The target was a deaminase from Neisseria.

Target sequence: MVAGSVSAQVAISAKPTSVTRYLSNDSAPALRQALTAESQRVRMKLPEEYRQIGNLAIAKIDVKGLPQRMEAFSSFQKGEHGFISLPETKIFKPISVDKYQNIAFPPRGTLRNIDGEYKLLETIAQQLGNNRNVSGRIDLFTELKACQSCSNVILEFRNRYPNIQLNIFTGK

Starting binder sequence: QYEVFDFNKGGLVELTEEEAKKNPQFQFLVSESKKELSEKELYEEFKKLFLKMKGISEKEAKYQLEGNFHIFLLQLEELRQ

Predicted starting complex, target first:
Amino acid sequence: MVAGSVSAQVAISAKPTSVTRYLSNDSAPALRQALTAESQRVRMKLPEEYRQIGNLAIAKIDVKGLPQRMEAFSSFQKGEHGFISLPETKIFKPISVDKYQNIAFPPRGTLRNIDGEYKLLETIAQQLGNNRNVSGRIDLFTELKACQSCSNVILEFRNRYPNIQLNIFTGK
Amino acid sequence: QYEVFDFNKGGLVELTEEEAKKNPQFQFLVSESKKELSEKELYEEFKKLFLKMKGISEKEAKYQLEGNFHIFLLQLEELRQ
Repeated sequence: MVAGSVSAQVAISAKPTSVTRYLSNDSAPALRQALTAESQRVRMKLPEEYRQIGNLAIAKIDVKGLPQRMEAFSSFQKGEHGFISLPETKIFKPISVDKYQNIAFPPRGTLRNIDGEYKLLETIAQQLGNNRNVSGRIDLFTELKACQSCSNVILEFRNRYPNIQLNIFTGK
Repeated sequence: QYEVFDFNKGGLVELTEEEAKKNPQFQFLVSESKKELSEKELYEEFKKLFLKMKGISEKEAKYQLEGNFHIFLLQLEELRQ
């Protein structure tokens, strides 16, 4: 009499509880376009030898007690030209990838701690510390599509600060 | 729209409802029967899926499993909030 219960349970388990809690390229295209234009303006401020290389990331921050924006550039680790420094690893474990771009922990993997997403989110988390219930919004833009290594820090940040809406936007 | 970590692409992807119904990783994430598993049991089920989808042996996947399972657990925790 209940021979079909397995298929009914599968259908029930497919119901999402928090689908699309976050904005993205597809759900907020006008915001993506505005962030892209802003990134192009920030690139104009780079020294000429850097204007066509590397990866730029921008965080627009609406969280009480934090700066309203931070910028990271892949080639600048010491705070050059107003871009954030490479943070010490304290809160989030930077992801590692092997030579085939597969996620792999050491010794096979090489750390991706210079990625803009990691640098920005680790820097923000160090300023927030154990204030895990803080509310707000962060719109994080990177010029390159989110790579394999950055997904870990994004998920770790969202788990640590569940009341911050962390939205991810990427360039083309 | 559903967000899932695609371990073949190594990143977060957005799926339509139609795509999610066909995606083995997403179906594993939302499975009600998997909610009762211990972490060790969940790892063994994850490993079976990972090896099948990558098309590789356990020996070949040796260094990838820990990192991908870690990310899978982060996503699972987010979905269960």

All structures were modeled, so every effect on binding described here is a prediction rather than a measurement.

Substituting lysine 9 to tyrosine and glycine 10 to leucine in the starting binder yielded a looser predicted binder. The positions lay in a loop and the second strand, respectively. Neither sequence could be placed reliably on the target, so contacts offered no explanation, and the starting sequence remained the parent.

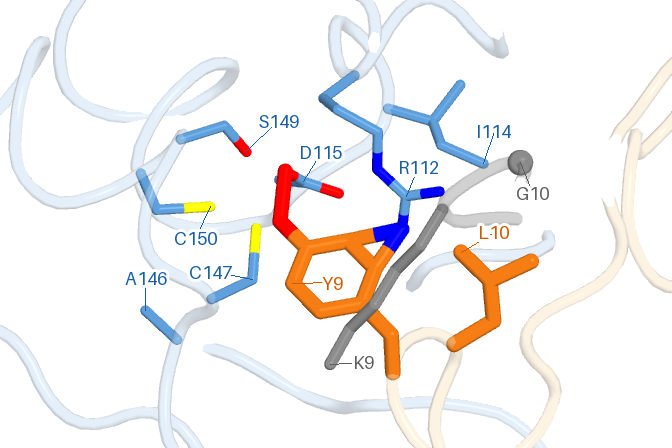
Lysine 9 to tyrosine and glycine 10 to leucine, with the parent overlaid on the variant's pose (old side chains gray, new ones orange, and target residues including Arg112, Ile114 and Cys147 blue). Throughout, dashed lines are the polar contacts of just the one model drawn; the text follows the consensus of the predictions, so the two can differ.

The variant combining glutamate 14 to arginine with glutamate 77 to lysine was predicted to bind more strongly, and it became the parent sequence. A well-defined complex now emerged. Arg14, in the second strand, rested against target Thr20 and hydrogen-bonded to Ser24 and the backbone of Tyr22, while Lys77, in the fourth helix, only grazed target Asn159. Arginine's reach and hydrogen-bond donors plausibly suited this target loop, although neither substitution was tested alone.

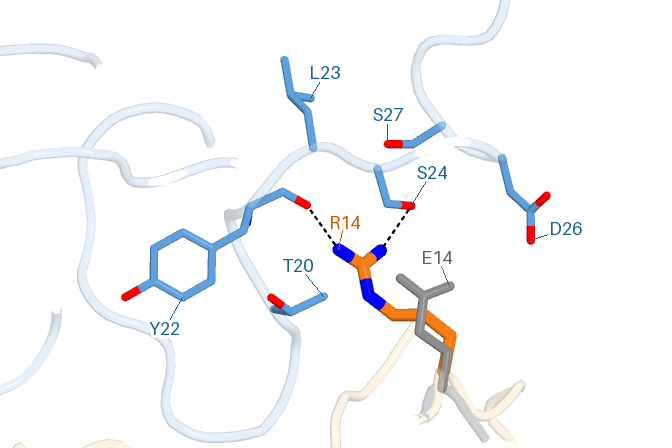
Glutamate 14 to arginine, near target Thr20, Tyr22 and Ser24.

The binder was next modified through tyrosine 63 to glutamate and leucine 73 to glutamate, both in the fourth helix, and its predicted affinity rose. Tyr63 had leaned on target Arg108 and hydrogen-bonded to it through its own backbone. Glu63 instead formed a salt bridge with Arg108, packed against Ala104 and Phe105, and hydrogen-bonded to the Phe105 backbone. Position 73 made no lasting contact in either form.

Elsewhere, binder Lys54 gained a hydrogen bond to target Asn102 and binder Leu74 met Asn159, while binder Glu66 and His70 left Phe105 and His70 lost its bond to Asn152. Charge pairing was a likely, though not isolated, contributor. Both substitutions were carried forward.

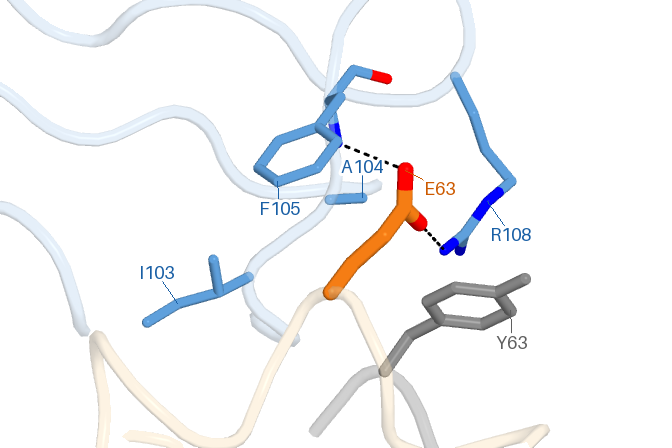
Tyrosine 63 to glutamate, near target Ala104, Phe105 and Arg108.

In the model, leucine 12 to methionine with glycine 67 to tryptophan appeared to leave the binder much worse at binding, and the parent was kept. Leu12, in the second strand, had packed against target Ser151 and Leu155, with its backbone hydrogen-bonded to Ser151. Gly67, in the fourth helix, had brushed target Ile103. The variant had no dependable placement, perhaps because tryptophan crowded the interface or methionine fitted the target helix poorly.

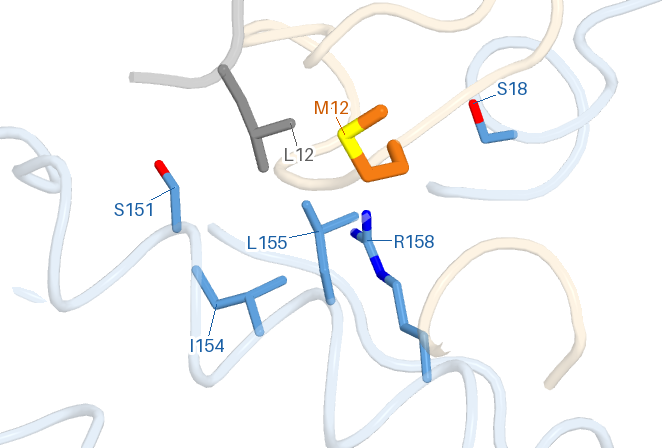
Leucine 12 to methionine, overlaid on the parent's pose near target Ser151, Ile154 and Leu155.

Against the parent sequence, phenylalanine 5 to glutamate was predicted to give a far poorer binder and was discarded. Phe5, in the first strand, had lain against target Gln148 and Ser151, whereas the variant lacked a defined binding mode. A charged group was presumably a poor replacement for the ring's nonpolar surface.

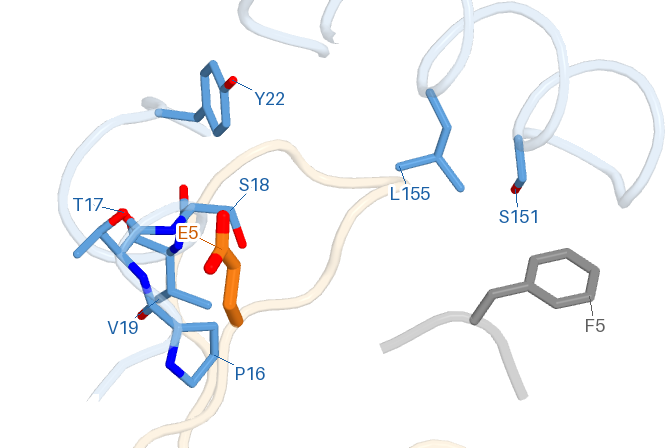
Phenylalanine 5 to glutamate, overlaid on the parent's pose near target Tyr22, Ser151 and Leu155.

In terms of predicted binding, glutamate 63 to tyrosine together with histidine 70 to tyrosine made the binder far inferior to the parent, which was retained. The pair removed the carboxylate that bridged to target Arg108 and the imidazole, also in the fourth helix, that hydrogen-bonded to target Glu156. No credible complex remained, and this comparison could not separate the two effects.

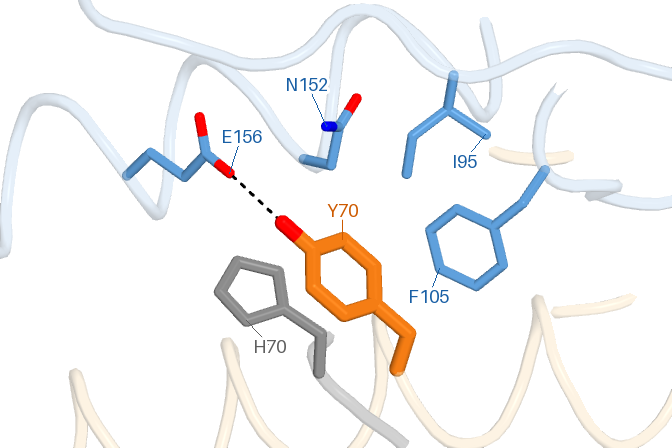
Histidine 70 to tyrosine, near target Phe105, Asn152 and Glu156.

Lysine 34 to glutamate, applied to the same parent, yielded a much looser predicted binder and was not adopted. Lys34, in the second helix, had made no persistent contact with the target, yet the variant could not be positioned with confidence. The contacts did not explain this result.

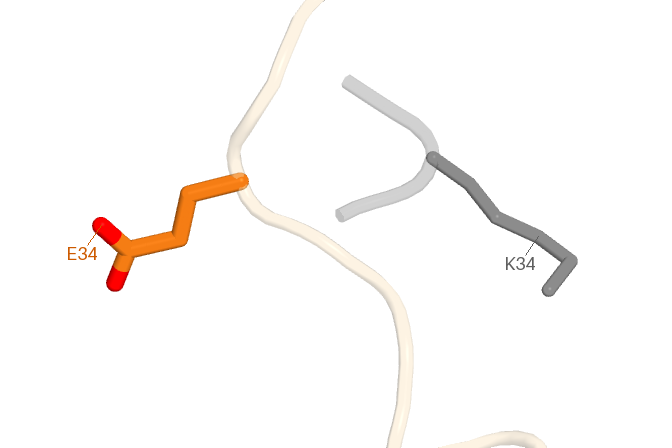
Lysine 34 to glutamate, overlaid on the parent's pose, with no target residue close enough to draw.

The variant carrying only histidine 70 to tyrosine was expected to bind far less strongly and was set aside. This substitution was thus enough to unsettle the modeled complex even with Glu63 present. The larger phenol ring may have been unable to reproduce histidine's hydrogen bond to target Glu156 in the space available.

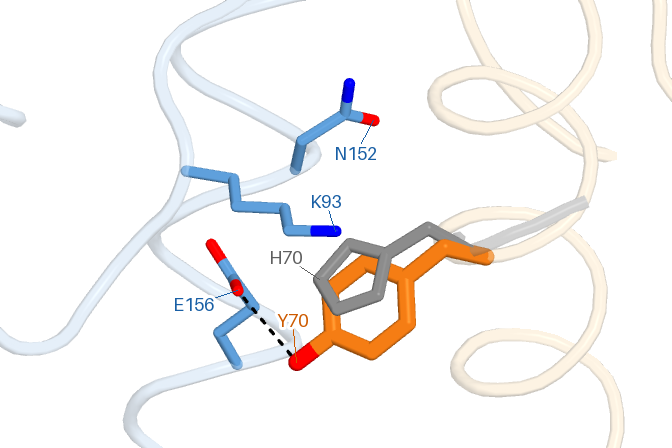
Histidine 70 to tyrosine, near target Lys93, Asn152 and Glu156.

When the binder was modified through leucine 12 to histidine and lysine 77 to isoleucine, its predicted affinity fell sharply, and the parent stood. The variant found no reliable orientation. Leu12 had packed on target Ser151 and Leu155, whereas Lys77 had scarcely reached Asn159. Together with the methionine variant, this suggested that leucine's branched, nonpolar shape mattered, although both replacements had been accompanied by another substitution.

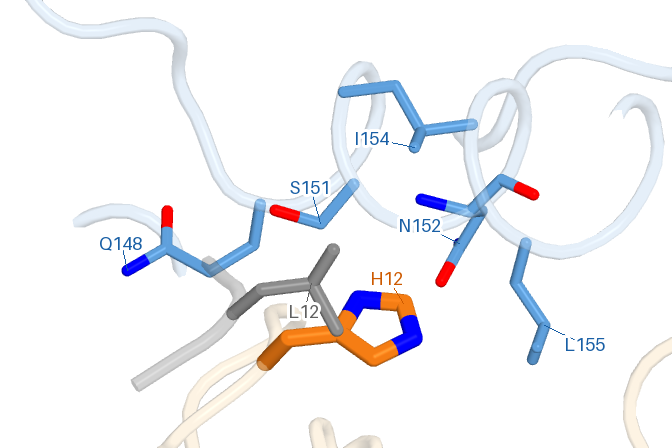
Leucine 12 to histidine, near target Ser151, Asn152 and Leu155.

In the model, phenylalanine 5 to arginine appeared to leave the binder much worse at binding, and it was dropped. The ring's packing against target Gln148 and Ser151 again gave way to an uncertain placement. Since both charges fared badly here, the likelier cause was loss of the aromatic side chain, which may also have supported the binder's own fold.

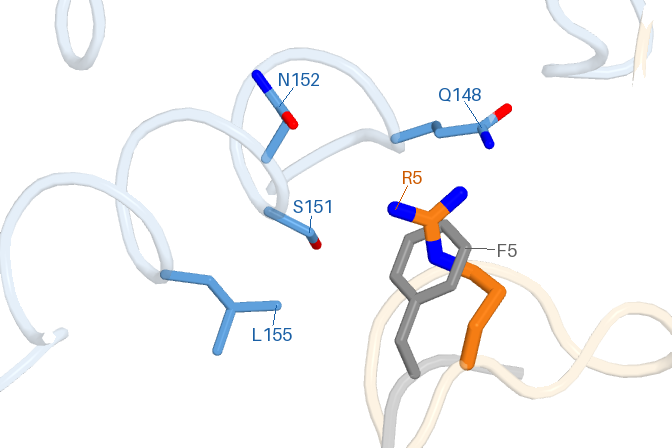
Phenylalanine 5 to arginine, overlaid on the parent's pose near target Gln148, Ser151 and Leu155.

Relative to the parent sequence, leucine 74 to valine was predicted to give a far poorer binder and was not kept. Leu74, in the fourth helix, had nestled against target Leu155, Glu156 and Asn159, with its backbone hydrogen-bonded to Asn159. The variant had no well-defined complex. Valine, being shorter and less favorable in helices, probably could not fill the same space.

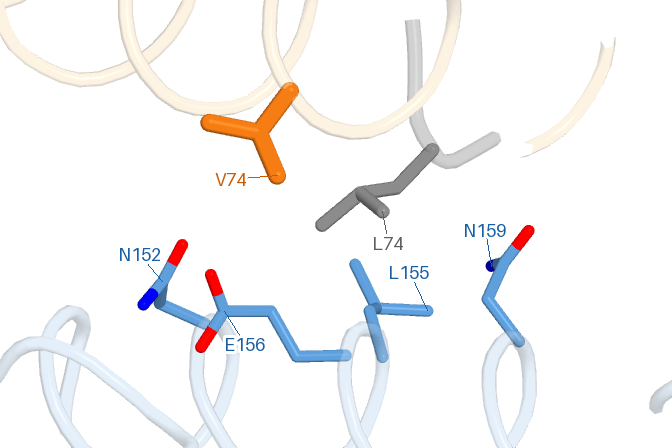
Leucine 74 to valine, near target Leu155, Glu156 and Asn159.

In terms of computed binding, glutamate 32 to methionine made the binder superior to the parent, and this variant became the new parent sequence. The position, in the second helix, had no sustained contact with the target before or after. The contacts therefore left the gain unexplained, although an indirect effect through the binder's fold was possible.

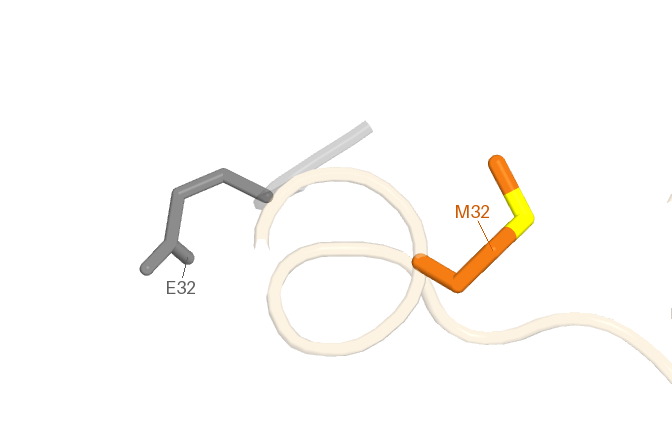
Glutamate 32 to methionine, with the parent overlaid on the variant's pose and no target residue close enough to draw.

Lysine 21 to glutamate and glutamate 36 to proline, applied together, yielded a much looser predicted binder, and neither was retained. Both original residues had lacked stable target contacts. Glu21, in the first helix, now touched target Pro16, while Pro36, in a loop, stayed clear. Binder His70 regained its hydrogen bond to target Asn152, but binder Leu12 lost its packing on Leu155 and binder Lys54 its bond to Asn102. These losses may have outweighed the additions.

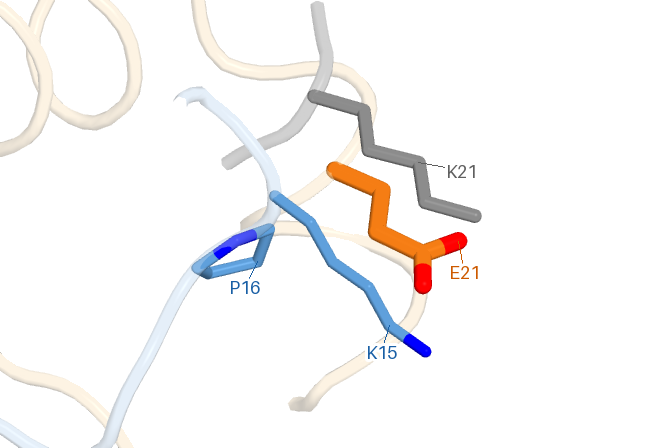
Lysine 21 to glutamate, near target Lys15 and Pro16.

The variant with glutamate 78 to phenylalanine and leucine 79 to methionine, both in the fourth helix, was predicted to bind far less strongly and was rejected. Glu78 had hydrogen-bonded to target Tyr22, whereas Phe78 lay against Arg158 and Asn159. Leu79 had packed on target Thr17 and Ser18, but Met79 made no lasting contact.

The binder also shifted. Its His70 bonded to target Asn152, but its Gln1 lost a backbone pairing with Thr20, and its Tyr2 left Ser18 and Val19. The new aromatic packing apparently did not compensate for releasing this target loop.

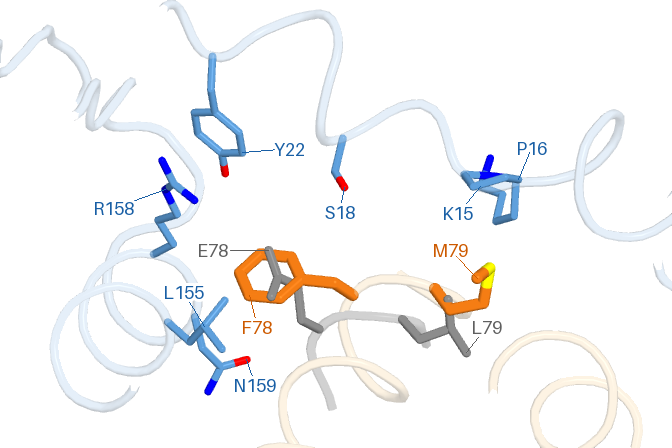
Glutamate 78 to phenylalanine and leucine 79 to methionine, near target Ser18, Tyr22, Arg158 and Asn159.

The binder was then modified through glutamine 1 to leucine and arginine 14 to isoleucine, and its predicted affinity dropped steeply, leaving the parent in place. No trustworthy placement was obtained. Gln1 had bonded to target Thr20 backbone to backbone, which leucine could in principle also do. Isoleucine, however, could not supply arginine's hydrogen bonds to target Tyr22 and Ser24, making position 14 the likelier, though unproven, cause.

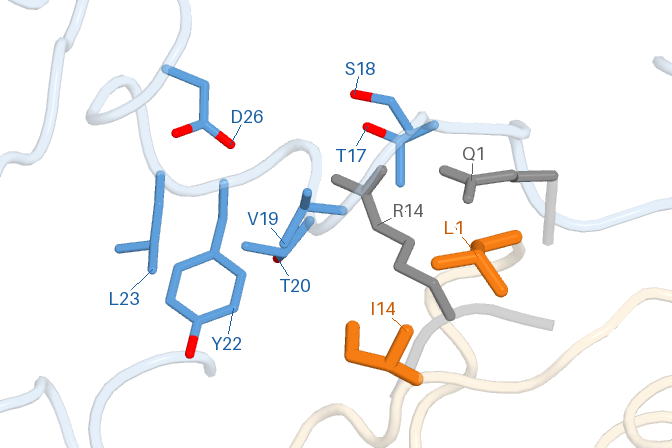
Glutamine 1 to leucine and arginine 14 to isoleucine, near target Thr20, Tyr22 and Leu23.

In the model, tyrosine 2 to histidine appeared to leave the binder much worse at binding, and the parent was kept. Tyr2, in the first strand, had covered target Ser18 and Val19, whereas the variant's position on the target was unresolved. The smaller, more polar ring probably offered too little packing surface.

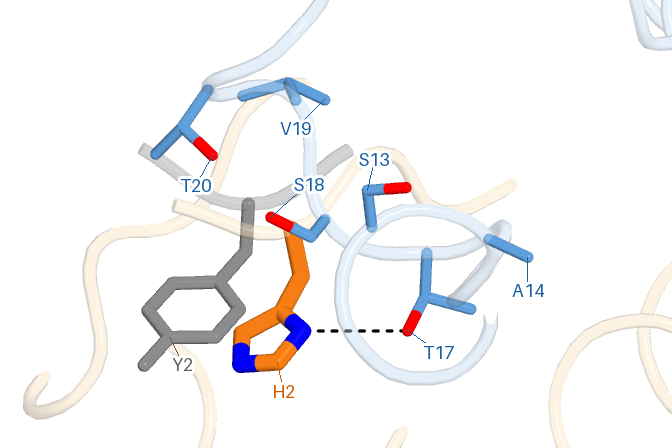
Tyrosine 2 to histidine, near target Thr17, Ser18 and Val19.

The best design overall was the variant that introduced Met32 while retaining Arg14, Glu63, Glu73 and Lys77. It had a confidently modeled interface and was predicted to bind far better than the starting binder.

Final binder sequence: QYEVFDFNKGGLVRLTEEEAKKNPQFQFLVSMSKKELSEKELYEEFKKLFLKMKGISEKEAKEQLEGNFHIFELQLKELRQ

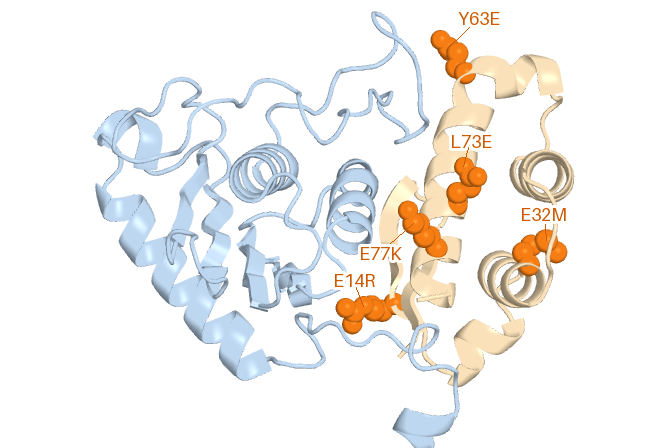
The final complex, with the target pale blue, the binder pale orange and side chains differing from the start as orange spheres.

Overall, the predictions favored a binder that engaged three parts of the target. Along the loop from Thr17 to Ser24, they favored a large aromatic ring at binder position 2, leucine at 79, and hydrogen-bonding side chains in Arg14 and Glu78. On the helix from Gln148 to Asn159, they favored nonpolar packing by binder Phe5, Leu12 and Leu74, with binder His70 bonding to Glu156 and Glu3 pairing with Arg158. At the loop from Asn102 to Arg108, they favored an acidic side chain at binder position 63 opposite the arginine, with binder Lys54 reaching Asn102.

Single substitutions gave the clearest indications of what to avoid: charge at binder position 5, smaller side chains at 2 and 74, and tyrosine at 70. The preferences at 12, 14, 63, 78 and 79 rested on paired substitutions and were less certain. Away from the interface, the predictions favored methionine at 32 and disfavored glutamate at 34.